# Substitutions in a nanobody against bacterial uS17

The target is the bacterial small ribosomal subunit protein uS17, and the binder is a nanobody. Residues are numbered sequentially along each chain as shown.

Target sequence: MSERGFNRTIKGVVVSNKMDKTIVIRAERLVKHPVFHKYTRKHVKYMVHDEKNECKVGDTVIVMESRPLSRLKRWRMLRIVAKAE

Starting nanobody, the first baseline: EVQLVESGGGLVQTGDSLRLSCAASGSSEEFVIAAWFRQAPGKQRELVARVLIDGSTSYADFAKVRFTISRDTAKQTVYLQMSSLRPEDTAVYYCAVKLDLDPYWGQGTQVTVSS

Modelled complex:
Amino acid sequence: MSERGFNRTIKGVVVSNKMDKTIVIRAERLVKHPVFHKYTRKHVKYMVHDEKNECKVGDTVIVMESRPLSRLKRWRMLRIVAKAE
Amino acid sequence: EVQLVESGGGLVQTGDSLRLSCAASGSSEEFVIAAWFRQAPGKQRELVARVLIDGSTSYADFAKVRFTISRDTAKQTVYLQMSSLRPEDTAVYYCAVKLDLDPYWGQGTQVTVSS
């Protein structure tokens, strides 16, 4: 149920945190295969703004779609829901 | 299961102030997004104000000057302070929150502003 102004959120796992205030997450999407007409799972990477530099590789995070913060950053980190071991 | 209960609505006159409250129960986790929406008769539901877990806020153009969203994390309550109310603010006001991916909605509270 999407409402105007109620931004999309996604969950993903941090795979890189090497840049200042920026992480890369991997999230799973269901993608319909164009030939076999079956859904497959595809991993997609997103560049995410982490204002406080608090995420570490392996963390599971909730991120929100936002206005572009840079050419590639359209997401911002909201919460770490599970930390890496 | 998260449950939201709105309160504070009612009948007021043009120029009055109201404070809406939205009490959440059923979860101890902090919401990543909390928001107020409104729906006037015959219109689509529209965002009034939103507050994120980091405390940042945003407002619809009609609300920027007159309305303030806030929350009390300890009480899991979201507020909307409305001032200088006008007849066009008449609507059912809904509280909505996201804990993670799916939103939860309250039942709504009626605000009626008479001239």

Structures and binding effects alike are computed, with a model judging how good each interface looks; nothing here is measured.

## 1. D54→E with S56→E

Does combining D54→E and S56→E make the binder–target association less stable?

Result: No, the predicted stability is about the same, and the baseline stays as it is.

Both residues sit in CDR2, near the target's R76. In the baseline, the binder's D54 forms a salt bridge with R76, while S56 only grazes it. In the new design the roles swap: E56 takes over the salt bridge, and E54 is left with a slight touch on the target's L78. One acid replaces another as the partner of the same arginine, which probably explains why so little changes overall.

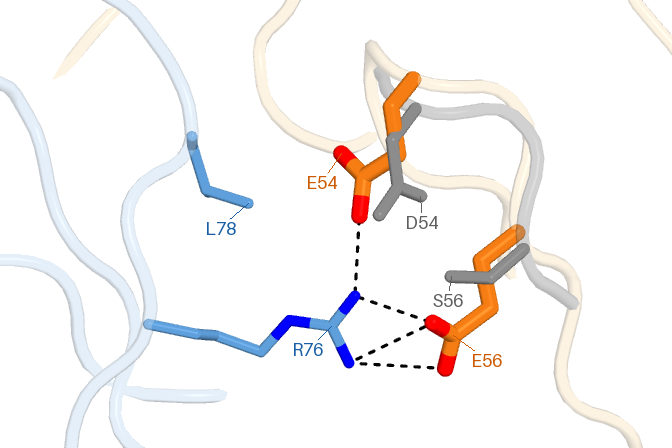
Close-up of D54→E and S56→E beside target residues R76 and L78, with the old side chains in gray, the new ones in orange and the target's residues in blue. Throughout, dashed lines are the polar contacts of just the one model drawn; the text follows the consensus of the predictions, so the two can differ.

## 2. I33→T

So if I introduce I33→T, does binding go down?

Result: Yes, it is predicted to drop, and the substitution is not kept.

I33 is a CDR1 residue whose greasy side chain rests against the target's F6 and M64. Threonine is smaller and carries a polar hydroxyl. The model finds no placement of this design that it trusts, so there are no new contacts to compare. A likely reason for the drop is that threonine offers less hydrophobic surface to two hydrophobic neighbors.

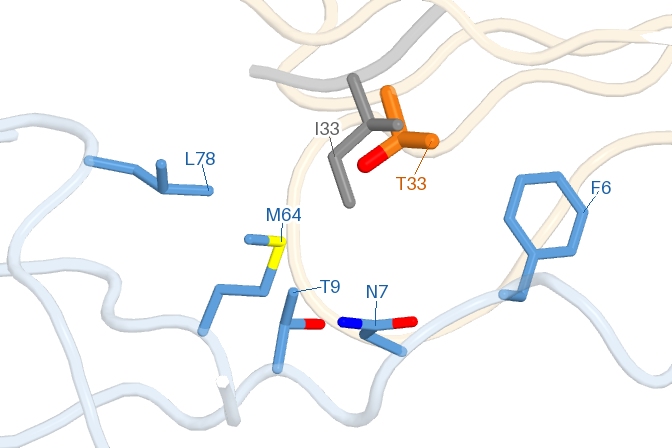
Close-up of I33→T beside target residues F6, N7, T9, M64 and L78.

## 3. A35→L with R50→Q

Will the target be bound less tightly after A35→L and R50→Q together?

Result: Yes, less tightly, according to the prediction. The baseline is unchanged.

A35, in CDR1, lies close to the target's F6 but makes little of it. R50, in CDR2, does more, with a hydrogen bond to the target's N7. The first substitution adds bulk; the second trades a long, charged side chain for a shorter, neutral one. Either could disturb this spot, but the modelled pose is too uncertain to show how, and the pair cannot be separated here.

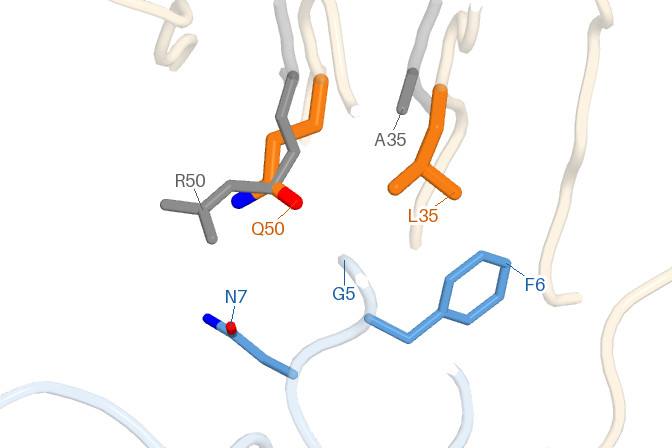
Close-up of R50→Q and A35→L beside target residues G5, F6 and N7.

## 4. L101→Q

Does L101→Q make the binder–target association less stable?

Result: No, stability is predicted to be about the same. The baseline keeps its leucine.

L101 is in CDR3, where it lies along the target's T9, I10 and K11. Glutamine is similar in length but polar, and it keeps only the contact with I10. The narrower footprint does not translate into a predicted loss. Perhaps this stretch, which mixes polar and greasy target residues, can accept a polar side chain of similar size.

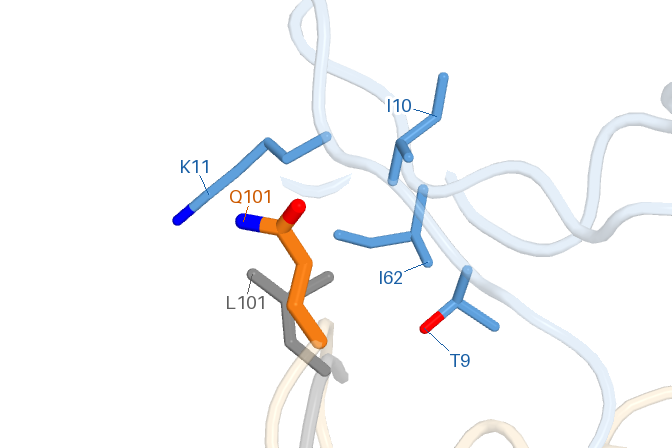
Close-up of L101→Q beside target residues T9, I10, K11 and I62.

## 5. F31→Y with A96→N

So if I introduce F31→Y and A96→N, does binding go down?

Result: Yes, it is predicted to drop sharply, and neither substitution is carried forward.

F31, in CDR1, only brushes the target's R79, and tyrosine would add a hydroxyl to a ring of much the same size. A96, in CDR3, sits directly against the target's F6, where asparagine would bring a larger, polar group. That second change looks the more disruptive on chemical grounds, but this is an inference: the two are made together, and the model gives no dependable pose for the result.

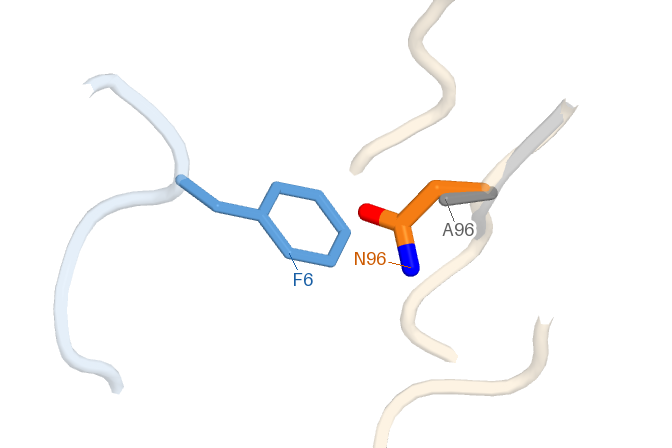
Close-up of A96→N, laid onto the earlier design's pose, beside target residue F6.

## 6. L101→M

Will the target be bound less tightly after L101→M?

Result: No, the prediction is that it is bound about equally tightly. The baseline stays.

This design returns to the CDR3 leucine that lies along the target's T9, I10 and K11. Methionine is also hydrophobic, but longer and more flexible. In the modelled complex it holds on to I10 and gives up the other two contacts, just as glutamine does. The similar outcome suggests that position 101 tolerates side chains of about this size, whether greasy or polar.

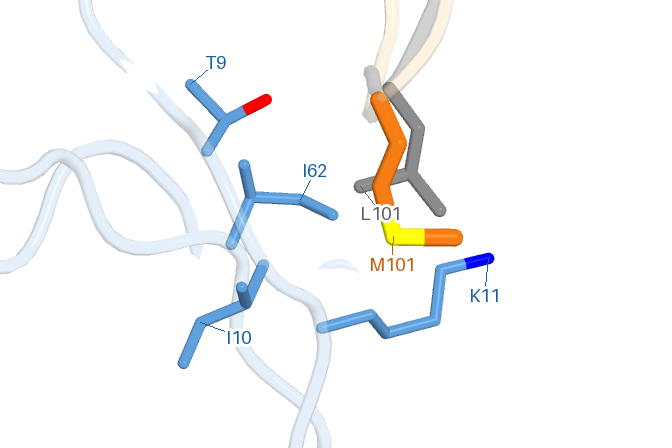
Close-up of L101→M beside target residues T9, I10, K11 and I62.

## 7. E30→P

Does E30→P make the binder–target association less stable?

Result: No, the association is predicted to become more stable. This design is the new baseline, so P30 is carried forward.

E30 is in CDR1, and its link to the target's R79 is a hydrogen bond from its backbone, not from its acidic side chain. With proline, that bond is gone and only a light touch on R79 remains. Elsewhere, the binder's K98 loses its hydrogen bond to the target's T9. On contacts alone, this looks like a step backward, so they do not explain the predicted gain.

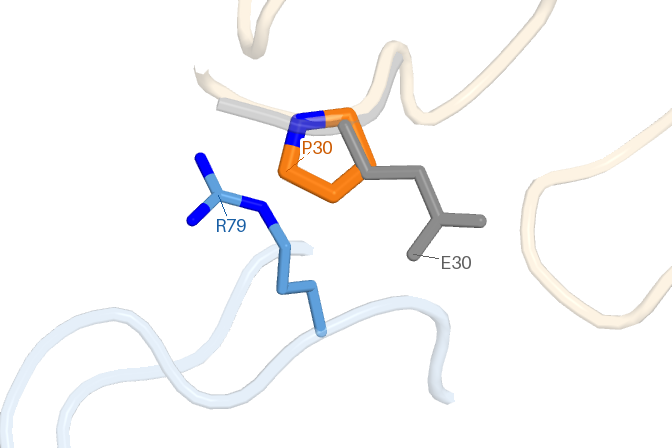
Close-up of E30→P beside target residue R79.

## 8. I53→V

So if I introduce I53→V, does binding go down?

Result: No, it is predicted to hold steady, and the baseline keeps I53.

I53, in CDR2, rests on the target's L78 and R79. Valine is one carbon shorter and keeps the contact with L78 but not the one with R79. Meanwhile, the binder's P30 gains a backbone hydrogen bond to R79. Valine is still hydrophobic, which probably suits L78 well enough to keep the prediction level.

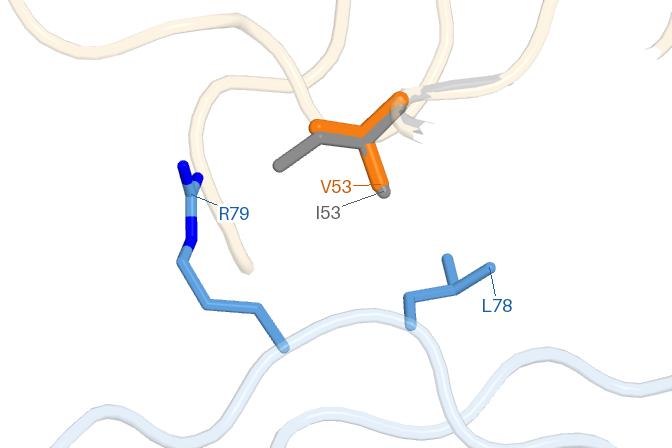
Close-up of I53→V beside target residues L78 and R79.

## 9. E29→L with S58→A

Will the target be bound less tightly after E29→L and S58→A?

Result: No, more tightly, by the model's prediction. Both substitutions join P30 in the new baseline.

E29, in CDR1, forms a salt bridge with the target's R79. Leucine cannot, and it barely meets that arginine. S58, in CDR2, has no steady contact with the target, and neither does the alanine that replaces it. The one visible gain is a backbone hydrogen bond from P30 to R79. It may offset part of the lost salt bridge, but the contacts do not fully account for the improvement, nor show which substitution matters more.

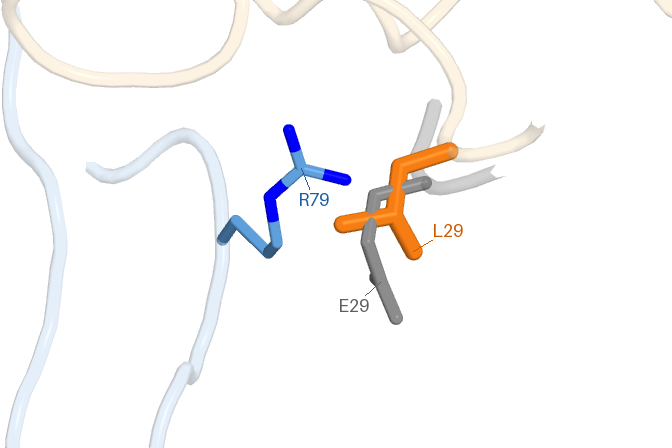
Close-up of E29→L beside target residue R79.

## 10. F31→P with A34→M

Does combining F31→P and A34→M make the binder–target association less stable?

Result: No, it is predicted to become more stable. Both substitutions are kept, and the baseline now carries L29, P30, P31, M34 and A58.

Both positions are in CDR1. F31 touches the target's R79 only lightly, and so does P31. A34 has no steady contact with the target, and M34 has none either. The modelled interface therefore gives no direct reason for the gain. An effect within the nanobody itself is possible, but nothing here shows it, and the two substitutions are not tested apart.

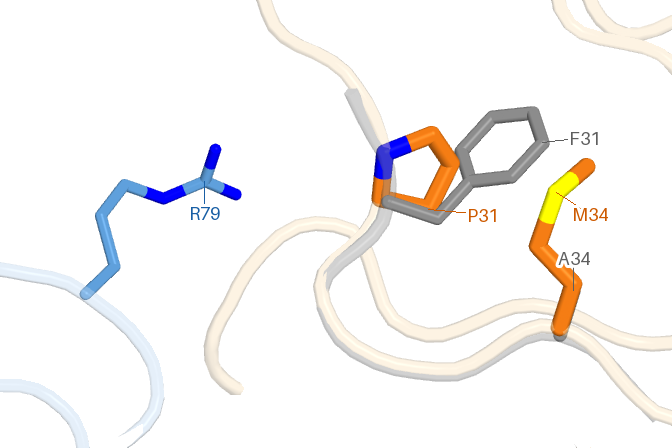
Close-up of F31→P and A34→M beside target residue R79.

## 11. V32→E with L99→S

So if I introduce V32→E and L99→S, does binding go down?

Result: Yes, it is predicted to fall by a wide margin, and the baseline stays.

V32, in CDR1, rests on the target's L78 and R79, and E32 still does. L99, in CDR3, bonds to R79 through its backbone, and S99 keeps that bond too. The visible losses are nearby: the binder's I53 leaves L78, and S56 loses its hydrogen bond to R76. Both substitutions replace a greasy side chain with a polar one, which may weaken the hydrophobic patch, though the share of each is unknown.

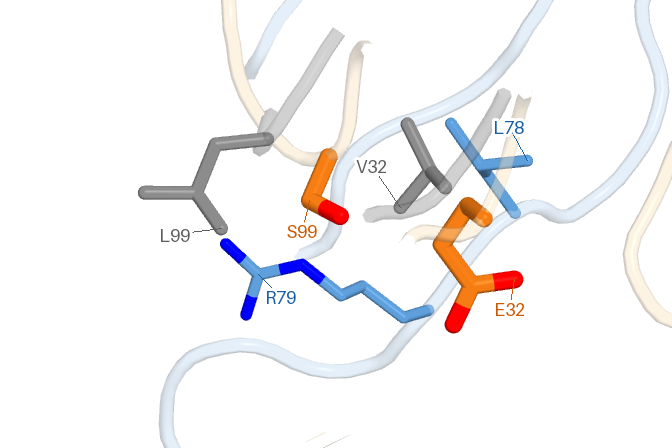
Close-up of V32→E and L99→S beside target residues L78 and R79.

## 12. L52→H with S56→R

Will the target be bound less tightly after L52→H and S56→R?

Result: Yes, far less tightly, as predicted. Neither substitution is kept.

Both residues are in CDR2. L52 sits against the target's M64, and H52 does the same. S56 has a hydrogen bond to the target's R76, but R56 puts a second positive charge next to that arginine. Repulsion between the two is a plausible cause of the drop, although H52 may contribute. New hydrogen bonds from the binder's R50 to the backbone of G5 and from K98 to T9 do not rescue the design, which also loses the contact between the binder's W105 and the target's M1.

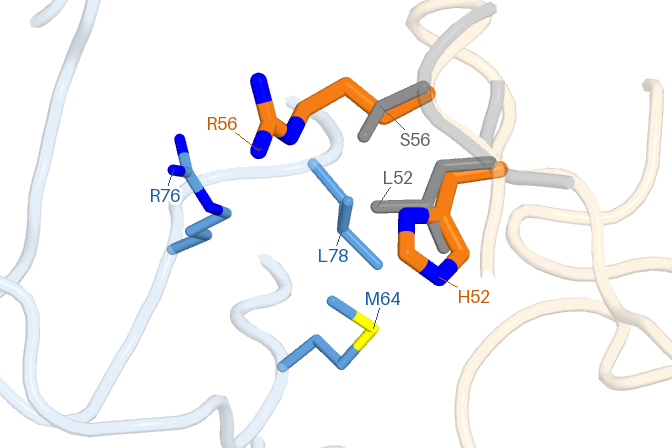
Close-up of L52→H and S56→R beside target residues M64, R76 and L78.

## 13. I33→W

Does I33→W make the binder–target association less stable?

Result: Yes, it is predicted to become much less stable. Isoleucine remains in the baseline.

I33 still rests against the target's F6 and M64. Tryptophan is hydrophobic too, so a lack of greasiness is not the issue; it is much larger. The likely problem is room, since the side chain has to fit between the binder and the target. The model cannot place this design with confidence, so the clash remains a guess.

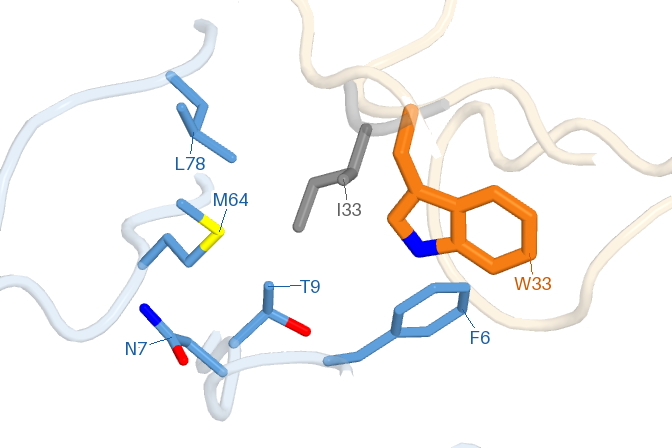
Close-up of I33→W beside target residues F6, N7, T9, M64 and L78.

## 14. V32→Y with R50→V

So if I introduce V32→Y and R50→V, does binding go down?

Result: Yes, a large drop is predicted, and the baseline is unchanged.

V32, in CDR1, covers the target's L78 and R79; tyrosine would put a much bulkier ring there. R50, in CDR2, reaches the target's N7 with a hydrogen bond that valine's side chain cannot form. Losing that bond is one plausible reason for the fall. The model offers no reliable pose, however, and the two substitutions are not separated.

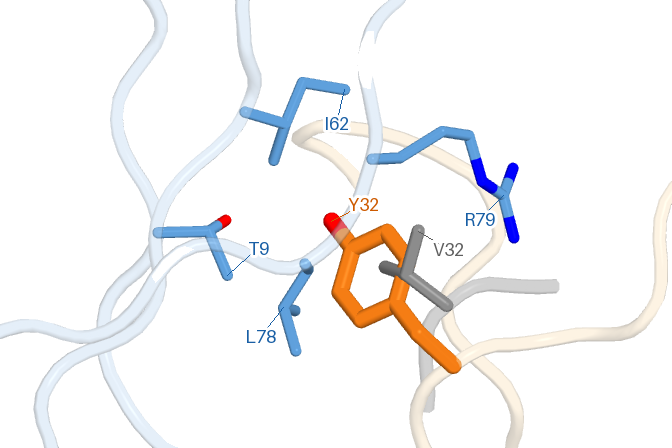
Close-up of V32→Y beside target residues T9, I62, L78 and R79.

## 15. L101→W

Will the target be bound less tightly after L101→W?

Result: Yes, much less tightly, the model predicts. Leucine stays at 101.

In the current baseline, this CDR3 leucine lies against the target's T9, I10 and I62. The tryptophan meets K11 and I62 instead. The binder's D54 gains a salt bridge with R76, but other contacts vanish: I53 with L78, P103 with F6, and W105 with M1. Tryptophan is probably too large here, pushing neighboring parts of the interface out of place.

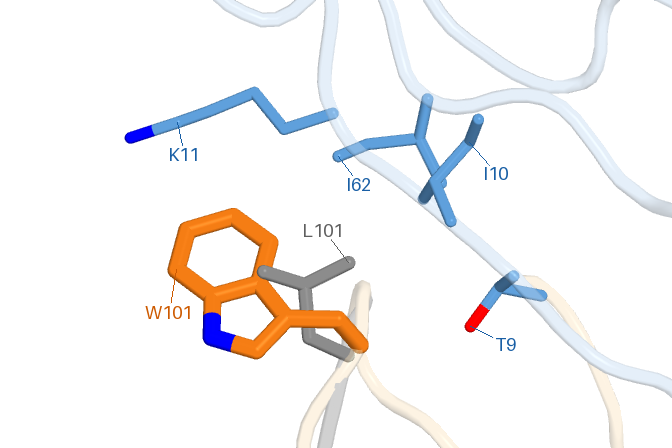
Close-up of L101→W beside target residues T9, I10, K11 and I62.

## 16. I53→V with L101→M

Does combining I53→V and L101→M make the binder–target association less stable?

Result: Yes, it is predicted to become less stable, and the baseline keeps both original residues.

M101, in CDR3, does well on contacts, touching the target's T9, I10, K11 and I62. V53, in CDR2, does not: it only skims L78, which I53 covers properly. The binder's S56 also loses its hydrogen bond to R76, and W105 its contact with M1. Each substitution alone is predicted to be neutral in an earlier baseline, so the loss may come from the pairing or from the changed background.

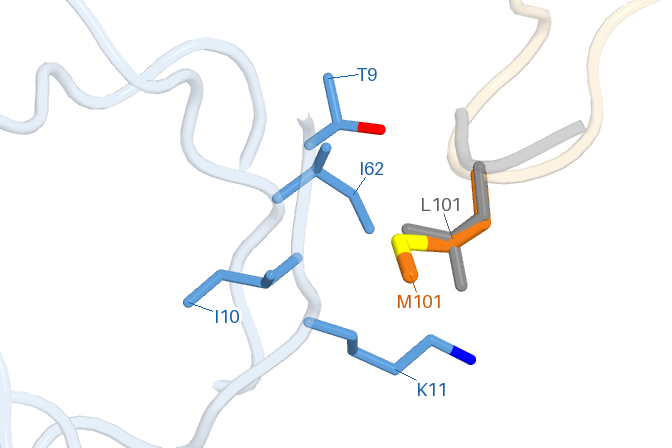
Close-up of L101→M beside target residues T9, I10, K11 and I62.

## 17. S56→T with D102→T

So if I introduce S56→T and D102→T, does binding go down?

Result: No, it is predicted to hold steady. The baseline is not replaced.

S56, in CDR2, has a hydrogen bond to the target's R76; T56 has the same kind of hydroxyl but only brushes that arginine. D102, in CDR3, has no steady contact with the target, and T102 has none either. The binder's A35 now rests on F6, which may help balance the lost bond. Taken together, the result suggests that the hydrogen bond at 56 is not essential.

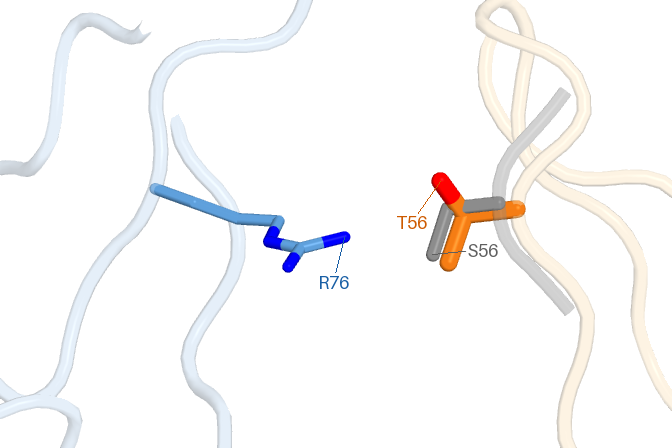
Close-up of S56→T beside target residue R76.

## 18. I33→N

Will the target be bound less tightly after I33→N?

Result: Yes, far less tightly, by prediction, and I33 stays.

The position is again the CDR1 isoleucine that rests on the target's F6 and M64. Asparagine is polar and has little to offer these two hydrophobic side chains, which probably accounts for the drop. As with threonine and tryptophan, the model gives no trustworthy pose.

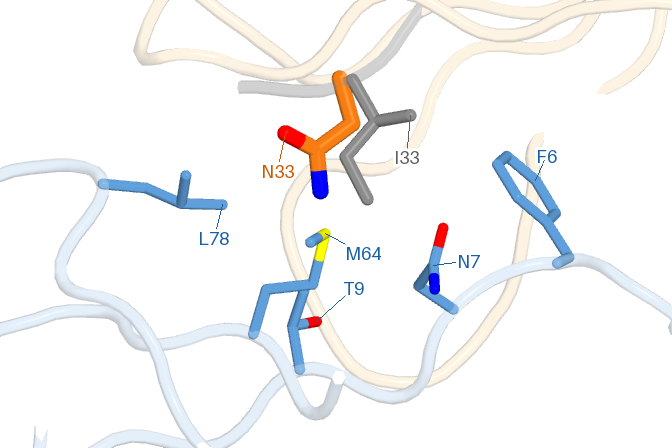
Close-up of I33→N, laid onto the earlier design's pose, beside target residues F6, N7, T9, M64 and L78.

## The best design overall

The best design is the baseline reached with F31→P and A34→M. It differs from the start by E29→L, E30→P, F31→P, A34→M and S58→A, and it is predicted to bind far better, with moderate confidence in the modelled interface.

Final sequence: EVQLVESGGGLVQTGDSLRLSCAASGSSLPPVIMAWFRQAPGKQRELVARVLIDGSTAYADFAKVRFTISRDTAKQTVYLQMSSLRPEDTAVYYCAVKLDLDPYWGQGTQVTVSS

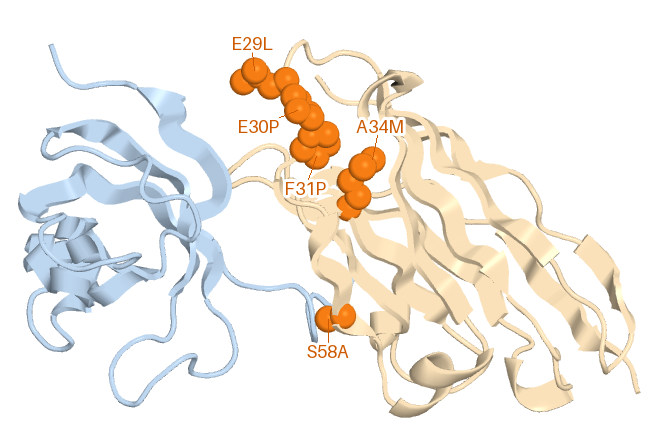
The whole final complex, with the target in pale blue, the binder in pale orange and the side chains that differ from the start as orange spheres.

## What this target wants from a binder

The predictions favor a hydrophobic core facing the target's F6, M64 and L78. Position 33 is the clearest case: isoleucine is preferred, while smaller or polar threonine, polar asparagine and oversized tryptophan all do worse. At 53, a greasy side chain suits L78; valine is neutral alone but not in the later pairing with M101. Positions 32, 52 and 96 also belong to this core. Keeping V32, L52 and A96 is the cautious choice, since they are only changed alongside other residues.

At 101, beside T9, I10 and I62, a medium-sized side chain is favored. Leucine, methionine and glutamine are about equal when changed alone, whereas tryptophan is too much. R50 is worth keeping for its hydrogen bond to N7, although both designs that remove it carry a second substitution.

Near R76, an acid or a small hydroxyl side chain is acceptable at 56, and an added arginine is best avoided. Near R79, the first part of CDR1 does not need its acids: leucine at 29 and prolines at 30 and 31 are all in the best design. Only the proline at 30 is shown to help by itself, and the contacts do not explain why.

Finally, K98 and D100 are never varied. In the final model, K98 meets F6 and the backbone of N7, while D100 pairs with R79 and bonds to T9 through its own backbone. Their contacts argue for leaving them alone, but no substitution has tested that.